The target was a bacterial DUF5615 family PIN-like protein.

Target sequence: MRFLLDESADARLGFHMRSLGHDVAAIAVDFPASLADPEVLAIAHREHRILITDDRHFGELVFVRLHPHSSVIYLRLGKHAELPTKIGRLDHVLTHFADRLDQFLVVTRERVRVGGLAEE

Starting minibinder sequence: GMTKEEVLREMSKLMEKLAEAAKKDGEFAGDYKMLYNIIKEIREKVEENFDQKEGERLLKILINLVSLFI

In silico complex, binder last:
């Protein structure tokens, strides 16, 4: 699968996902300057990449501002979450929510909540 | 359909729920405060210029968005 790591996301997740054979781009590494959230979302959409982020503001862009988007995985695990927890929750999403990876997902330690816009 | 007053009341209920969440959950208080401020701004615009279809659409969006966090 193809992913984009937002600057807020743990870069060590990139190494893990690449070890599983995924195509992972990272804002912090693959781009020369800091990008605003709308620009990050536009890149993910244009390049058909699933966005992984710890930044709460992408929900507003998707649901209120109606920006075109790929899937967004919002990791809501807390600033002190350990890497094994982040890996475990991400692996869980990719295994059990593979059919929802065109939507907005909020991932906590115990749950995956899936947001979708009502269609007509 | 919903009246202006009914839409505004439901938006206020969401704001109260987010304010309570911010008090209980300091770790993610920033999430709840962000949503609170988004709803506050939208509610002010609806109060100034109400359209029934737009007001109901915005309320549905806000309910769905809040449900991802609470």
């Amino acid at each position: 699968m193809r992913f984009l790591l937002d600057e807020s996301a743990d870069a060590r997740l990139g190494f893990h996902m690449r070890s599983l054979g995924h195509d992972v781009a990272a804002i912090a590494v693959d781009f020369p300057a800091s990008l605003a959230d709308p620009e990050v979302l536009a890149i993910a959409h244009r390049e058909h990449r699933i966005l992984i982020t710890d930044d709460r503001h992408f929900g507003e862009l998707v649901f209120v501002r109606l920006h075109p988007h790929s899937s967004v995985i919002y990791l809501r695990l807390g600033k002190h979450a350990e890497l094994p927890t982040k890996i475990g929750r991400l692996d869980h999403v990719l295994t059990h929510f593979a059919d929802r990876l065109d939507q907005f997902l909020v991932v906590t330690r115990e749950r995956v909540r899936v947001g979708g816009l009502a269609e007509e | 359909g919903m009246t202006k007053e009914e839409v505004l009341r439901e938006m206020s209920k969401l704001m109260e729920k987010l304010a309570e969440a911010a008090k209980k959950d300091g770790e993610f208080a920033g999430d709840y405060k962000m949503l609170y401020n988004i709803i506050k701004e939208i509610r002010e615009k609806v109060e100034e210029n109400f359209d029934q279809k737009e007001g109901e659409r915005l309320l549905k969006i806000l309910i769905n968005l809040v449900s991802l966090f609470i």

All structures and binding effects were predicted by evaluating computer-generated interfaces, and none was measured.

Trial 1 introduced Ile38Phe and Phe69Tyr into the starting binder, the initial reference. Ile38, in helix 2, had packed against target Glu60. Phe69, in helix 3, had rested on target Tyr74 and Arg76, with backbone hydrogen bonds to Arg76 and Arg113. The variant's predicted binding underperformed the reference. Phe38 additionally reached target Val64 and Arg65, while Tyr69 hydrogen-bonded to the Arg56 backbone but lost the Arg76 packing and Arg113 bond. The larger ring at 38 may have fitted poorly, although neither substitution was isolated.

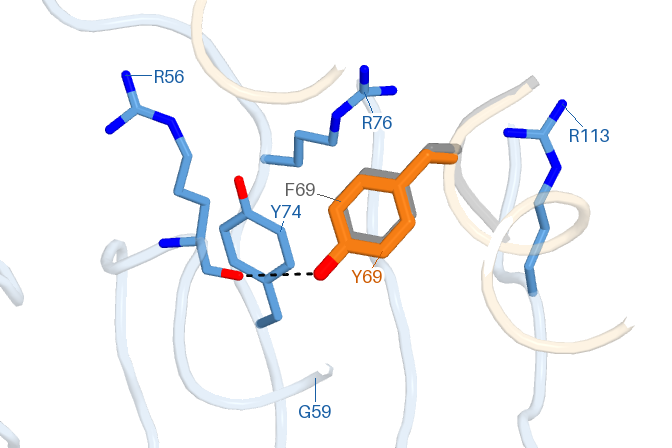
Phe69Tyr near target Arg56, Tyr74, Arg76 and Arg113, with the old side chain gray, the new one orange and target residues blue. Here and below, any dashes link polar atoms that lie close in one sampled model; a bond that most other predictions lack is treated as absent in the text.

Trial 2 combined Tyr32Glu and Leu68Tyr. Binder Tyr32, in helix 2, had hydrogen-bonded to target Arg76. Leu68, in helix 3, had nestled among target Phe63, Val106, Arg113, Val114 and Gly115, with a backbone hydrogen bond to Arg113. The modelled interaction was greatly weakened. No reliable bound arrangement emerged, possibly because tyrosine overfilled the space around Leu68 or glutamate could not replace Tyr32.

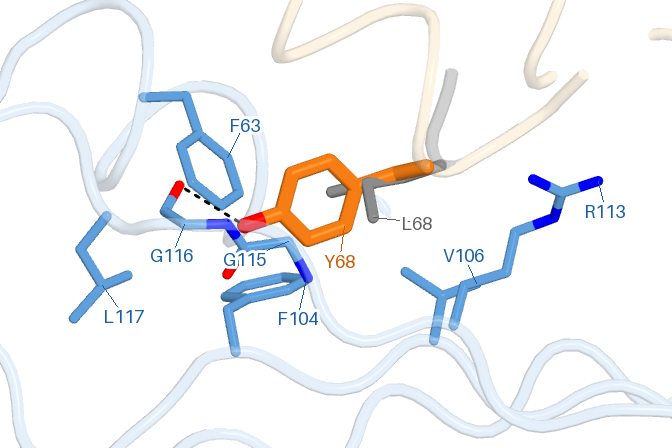
Leu68Tyr near target Phe63, Phe104, Val106 and Arg113.

Trial 3 paired Gly26Pro, at a binder loop position without lasting target contact, with Leu65Arg in helix 3, where leucine had lain against target Gly59 and Phe63. The variant was expected to fall far short of the reference. Arg65 retained only Phe63, and the binder's Phe28 and Ile61 lost target Leu77 and Phe63, respectively. Gains elsewhere, including a salt bridge from binder Asp25 to target Arg76, did not compensate. A charge on this nonpolar patch, or a stiffened loop, may have shifted the binder.

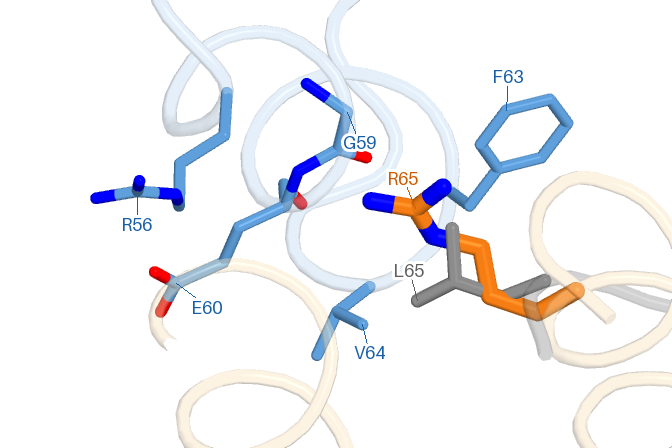
Leu65Arg near target Gly59, Glu60, Phe63 and Val64.

Trial 4 made Asn64Leu and Leu65Lys in helix 3. Asn64 had no persistent partner, whereas Leu65 had covered target Gly59 and Phe63. The binder's predicted hold loosened sharply. The complex could not be modelled with confidence, consistent with a charged side chain being unsuited to the Phe63 surface.

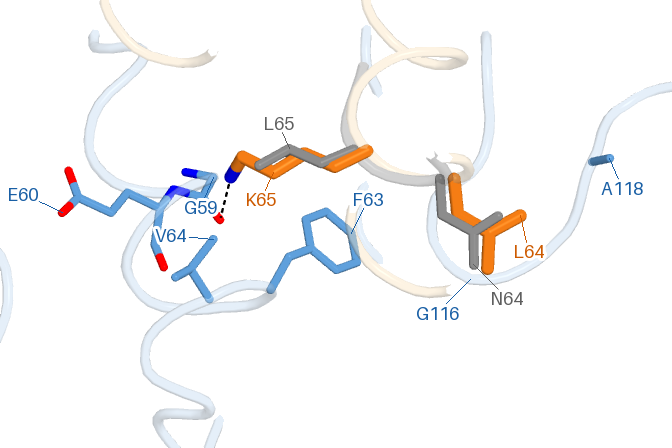
Leu65Lys and Asn64Leu near target Gly59, Glu60, Phe63 and Val64.

Trial 5 tested Arg57His and Leu68Arg, also in helix 3. Binder Arg57 had only grazed target Leu66, while Leu68 had occupied the site between target Phe63 and the strand residues. Computed binding was poorer than that of the reference. His57 made no consistent contact. Arg68 kept target Phe63, Val106 and Gly115 and hydrogen-bonded to the Gly116 backbone, but lost Arg113 and Val114; binder Phe28 also left target Leu77. Arginine probably filled this largely nonpolar site less well than leucine.

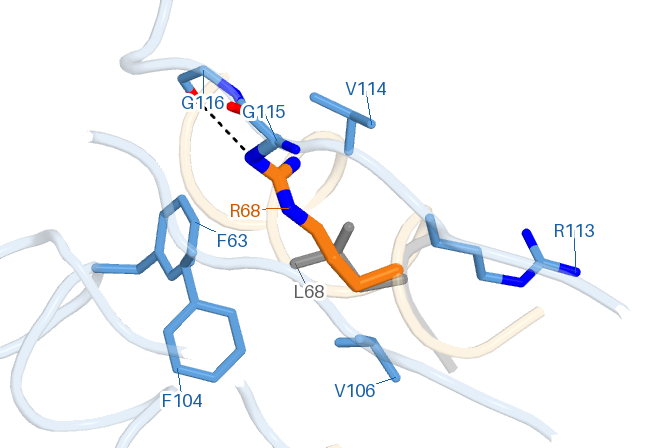
Leu68Arg near target Phe63, Val106, Arg113, Gly115 and Gly116.

Trial 6 combined Ile38Leu and Leu65Thr, replacing the binder residues that had packed on target Glu60 and on Gly59 and Phe63, respectively. The predicted interaction was weakened. Leu38 kept Glu60 and added Val64, but Thr65 scarcely reached Phe63, and binder Phe69 lost its backbone bond to target Arg113. Threonine was probably too short and polar to cover the aromatic ring.

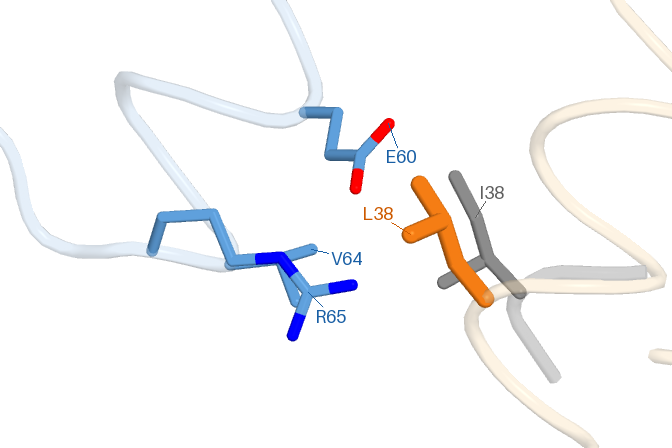
Ile38Leu near target Glu60, Val64 and Arg65.

Trial 7 made Phe69Gly alone, removing the binder ring that had rested on target Tyr74 and Arg76. The variant was expected to bind far less well than the reference. No dependable complex was obtained. Glycine can still form backbone hydrogen bonds, so the likely causes were lost ring packing and a more flexible helix end.

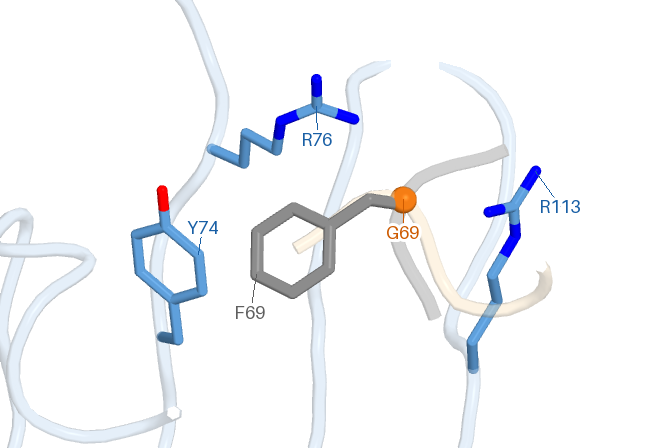
Phe69Gly near target Tyr74, Arg76 and Arg113.

Trial 8 introduced Gly30Asp and Asp31Tyr in helix 2. Gly30 had brushed target Arg56. Asp31 had packed on Arg56, formed salt bridges with Arg56 and Arg76, and hydrogen-bonded to target Tyr74. The modelled hold on the target slackened greatly. The binder's placement became uncertain, suggesting that a neighbouring aspartate could not stand in for the one between the arginines.

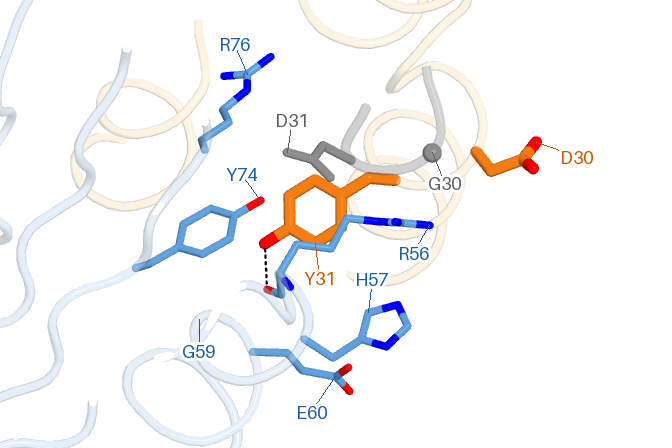
Asp31Tyr and Gly30Asp near target Arg56, His57, Tyr74 and Arg76.

Trial 9 paired Asp31Glu with Leu65Glu. The original binder residues had bridged target Arg56 and Arg76 and covered Gly59 and Phe63, respectively. Predicted binding greatly underperformed the reference. No trustworthy pose was found. Glu31 preserved the charge but may have been too long, while Glu65 would have brought a charge to Phe63, near the target's acidic Glu60. Either could explain the result.

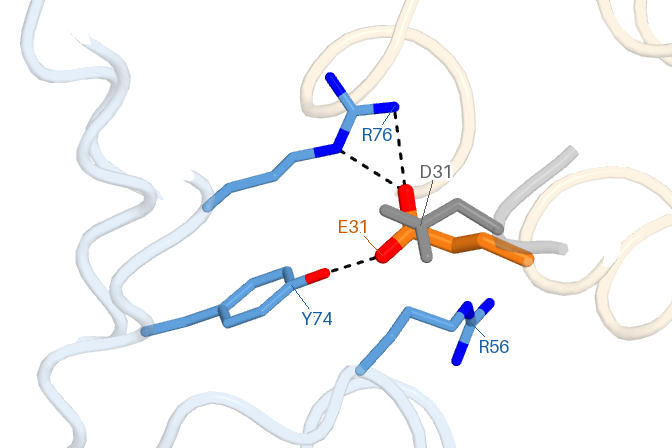
Asp31Glu near target Arg56, Tyr74 and Arg76.

Trial 10 combined Gly55Ala and Phe69Tyr in helix 3. Gly55 had no regular target contact, and Phe69 had lain against target Tyr74 and Arg76. The computed interaction was strengthened, and the variant became the reference. Ala55 still had no steady partner but may have stabilized the helix. Tyr69 kept its packing on Tyr74 and its backbone bonds to Arg76 and Arg113, and added a hydrogen bond to the target's Arg56 backbone, plausibly through its hydroxyl. Since Phe69Tyr had also appeared in the weaker variant of trial 1, the gain could not be assigned to it alone.

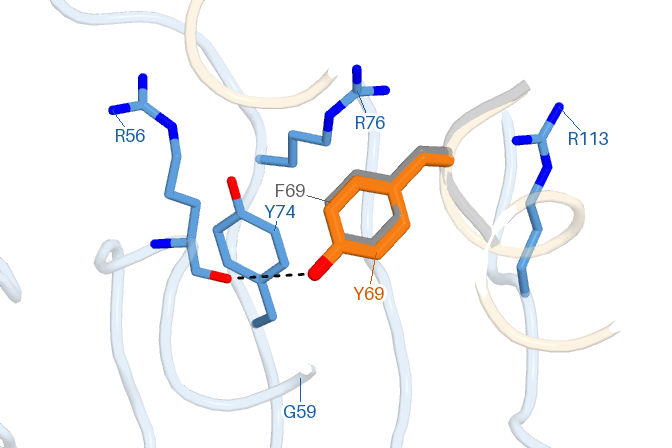
Phe69Tyr near target Arg56, Gly59, Tyr74, Arg76 and Arg113.

Trial 11 tested Ile42Val and Leu68Ile. Binder Ile42, in helix 2, had lightly touched target Val64, and Leu68 had sat between target Phe63 and the strand residues. The variant was expected to fall well below the new reference. Val42 lost the contact, while Ile68 gained target Phe104 but lost Val114 and the backbone bond to Arg113. These modest changes did not fully explain so large an effect, although isoleucine's branching near the backbone may have distorted the helix end.

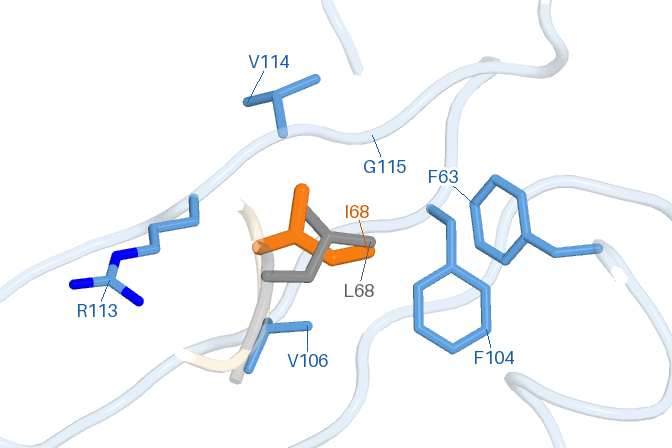
Leu68Ile near target Phe63, Phe104, Val106, Arg113 and Val114.

Trial 12 made Asp31Thr and Leu65Ile, replacing the binder's partner for target Arg56 and Arg76 and its leucine against Phe63. The predicted hold loosened markedly. The bound arrangement could not be assigned with confidence. Threonine cannot form salt bridges, which offered the simplest explanation, though the altered shape at 65 may have contributed.

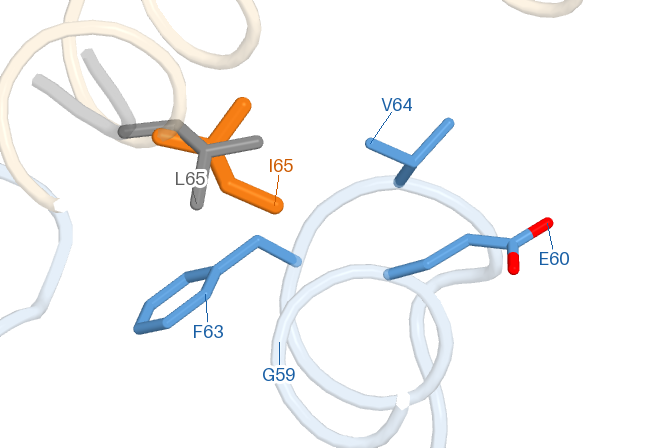
Leu65Ile near target Gly59, Glu60, Phe63 and Val64.

Trial 13 combined Asp31Trp and Ile38Asn. Asp31 had paired with target Arg56 and Arg76, and Ile38 had packed on target Glu60 and Val64 in this reference. Modelled binding was far poorer than that of the reference. No credible pose emerged. Tryptophan probably crowded the charged site without balancing it, and asparagine offered little nonpolar surface to Val64.

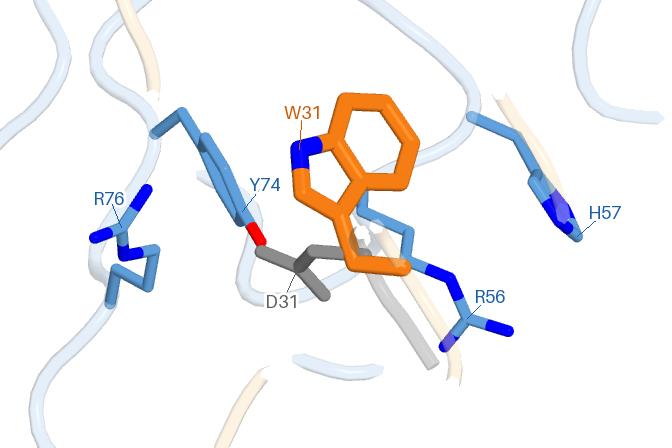
Asp31Trp near target Arg56, His57, Tyr74 and Arg76.

Trial 14 made Ile70Asn alone at the binder's C terminus, where isoleucine had contributed only a backbone hydrogen bond to target Arg113. The predicted interaction was strengthened, and this variant became the reference. Asn70 kept that bond. Binder Glu27, Leu68 and Tyr69 gained packing on target Gly78, Phe104 and Arg56, respectively, although Tyr69 lost its backbone bond to Arg113. A polar residue may have suited this apparently exposed position and let its neighbours settle more closely.

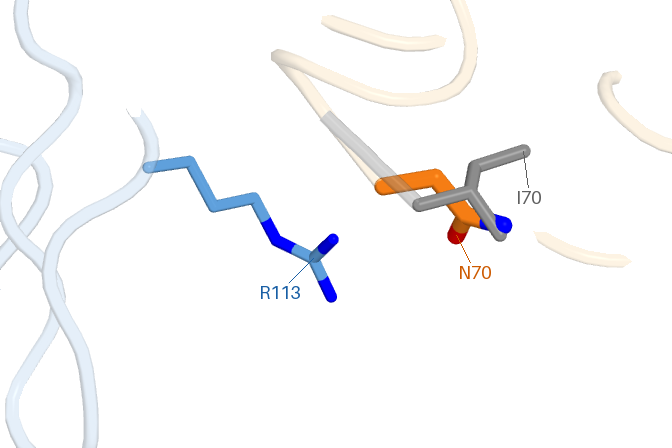
Ile70Asn beside target Arg113.

Trial 15 paired Ile61Met and Ser67Thr in helix 3. Ile61 had packed on target Phe63, and Ser67 had a backbone hydrogen bond to target Arg113. The variant was expected to surpass the reference, and both substitutions were carried forward. Met61 packed on target Val64 instead of Phe63, and Thr67 preserved the backbone bond. Flexible methionine may have fitted the target helix better, but its effect was not separated from that of threonine.

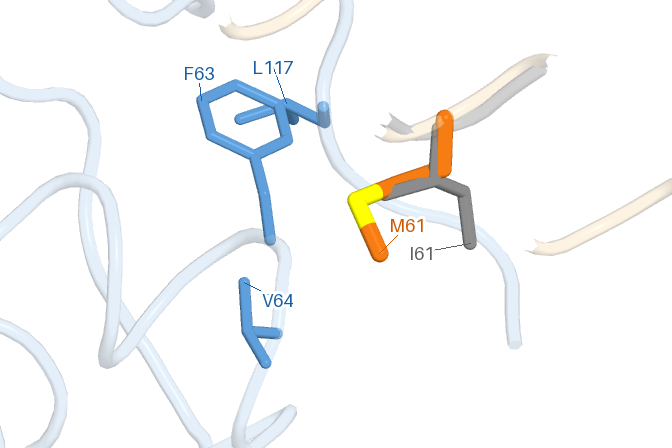
Ile61Met near target Phe63, Val64 and Leu117.

Trial 16 tested Asn70Asp, at the terminal binder residue whose backbone had bonded to target Arg113. The computed hold was essentially unchanged, and the reference was retained. Asp70 lost the bond and made only glancing contact with target Arg76, Arg111 and Arg113. General attraction to these arginines may have offset the loss, but no salt bridge formed.

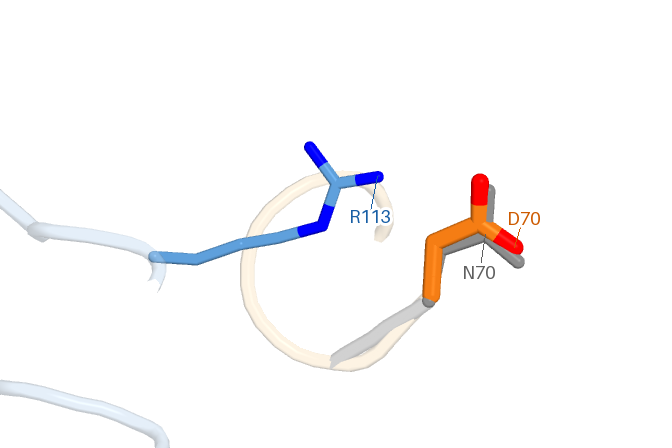
Asn70Asp beside target Arg113.

Trial 17 introduced Met34Phe and Tyr69Glu. Binder Met34, in helix 2, had packed on target Arg56 and His57. Tyr69 had packed on target Arg56, Gly59 and Tyr74, hydrogen-bonded to the backbones of Arg56 and Gly59, and made a backbone bond to Arg76. Predicted binding fell far behind the reference. The model gave no reliable placement. Despite the nearby arginines, glutamate probably could not replace the ring, and the rigid Phe34 may have added strain.

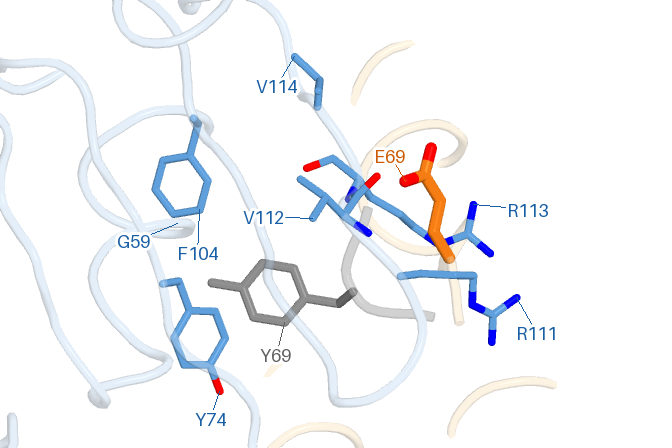
Tyr69Glu, with the variant laid onto the earlier design's pose, near target Gly59, Tyr74, Phe104 and Arg113.

Trial 18 combined Ile38Leu and Tyr69Asn. Ile38 had rested on target Glu60 and Val64, and Tyr69 had spanned Arg56, Gly59 and Tyr74. The modelled interaction was severely weakened. The pose was again uncertain. Because Leu38 had permitted a defined complex in trial 6, loss of the ring at 69 was the likelier cause, in keeping with the glycine and glutamate variants.

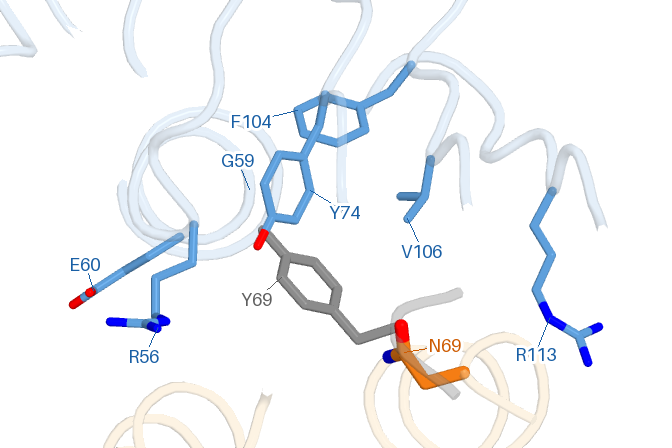
Tyr69Asn, with the variant laid onto the earlier design's pose, near target Arg56, Gly59, Tyr74 and Arg113.

The best design overall came from trial 15 and carried Gly55Ala, Ile61Met, Ser67Thr, Phe69Tyr and Ile70Asn. Its interface was modelled with confidence, and it was predicted to bind far better than the starting design.

Final sequence: GMTKEEVLREMSKLMEKLAEAAKKDGEFAGDYKMLYNIIKEIREKVEENFDQKEAERLLKMLINLVTLYN

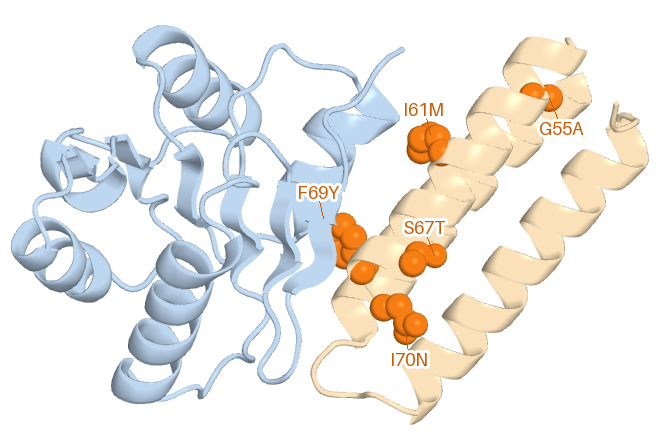
The whole final complex, with the target pale blue, the binder pale orange and side chains that differ from the start shown as orange spheres.

The predictions favored an interface carried by binder positions 31, 65, 68 and 69. Position 69 called for an aromatic ring against target Tyr74, with tyrosine also able to bond to the backbone of the target helix. Aspartate suited position 31, between target Arg56 and Arg76. Leucine suited both 65, against target Phe63, and 68, between Phe63 and the strand residues Phe104, Val106 and Arg113 to Gly115. The preferences at 31, 65 and 68 were inferred from paired substitutions only.

Around this core, the favored design placed Phe28 and Tyr32 at the target's Arg76 loop, and nonpolar Met34, Ile38 and Met61 along the target helix from Arg56 to Val64. It also had a salt bridge from binder Glu41 to target Arg65, alanine within helix 3, and a small polar residue at 70, where asparagine and aspartate fared alike. The predictions argued against removing the ring at 69, replacing Asp31 even with glutamate, or exchanging either leucine for a charged, polar or differently branched side chain.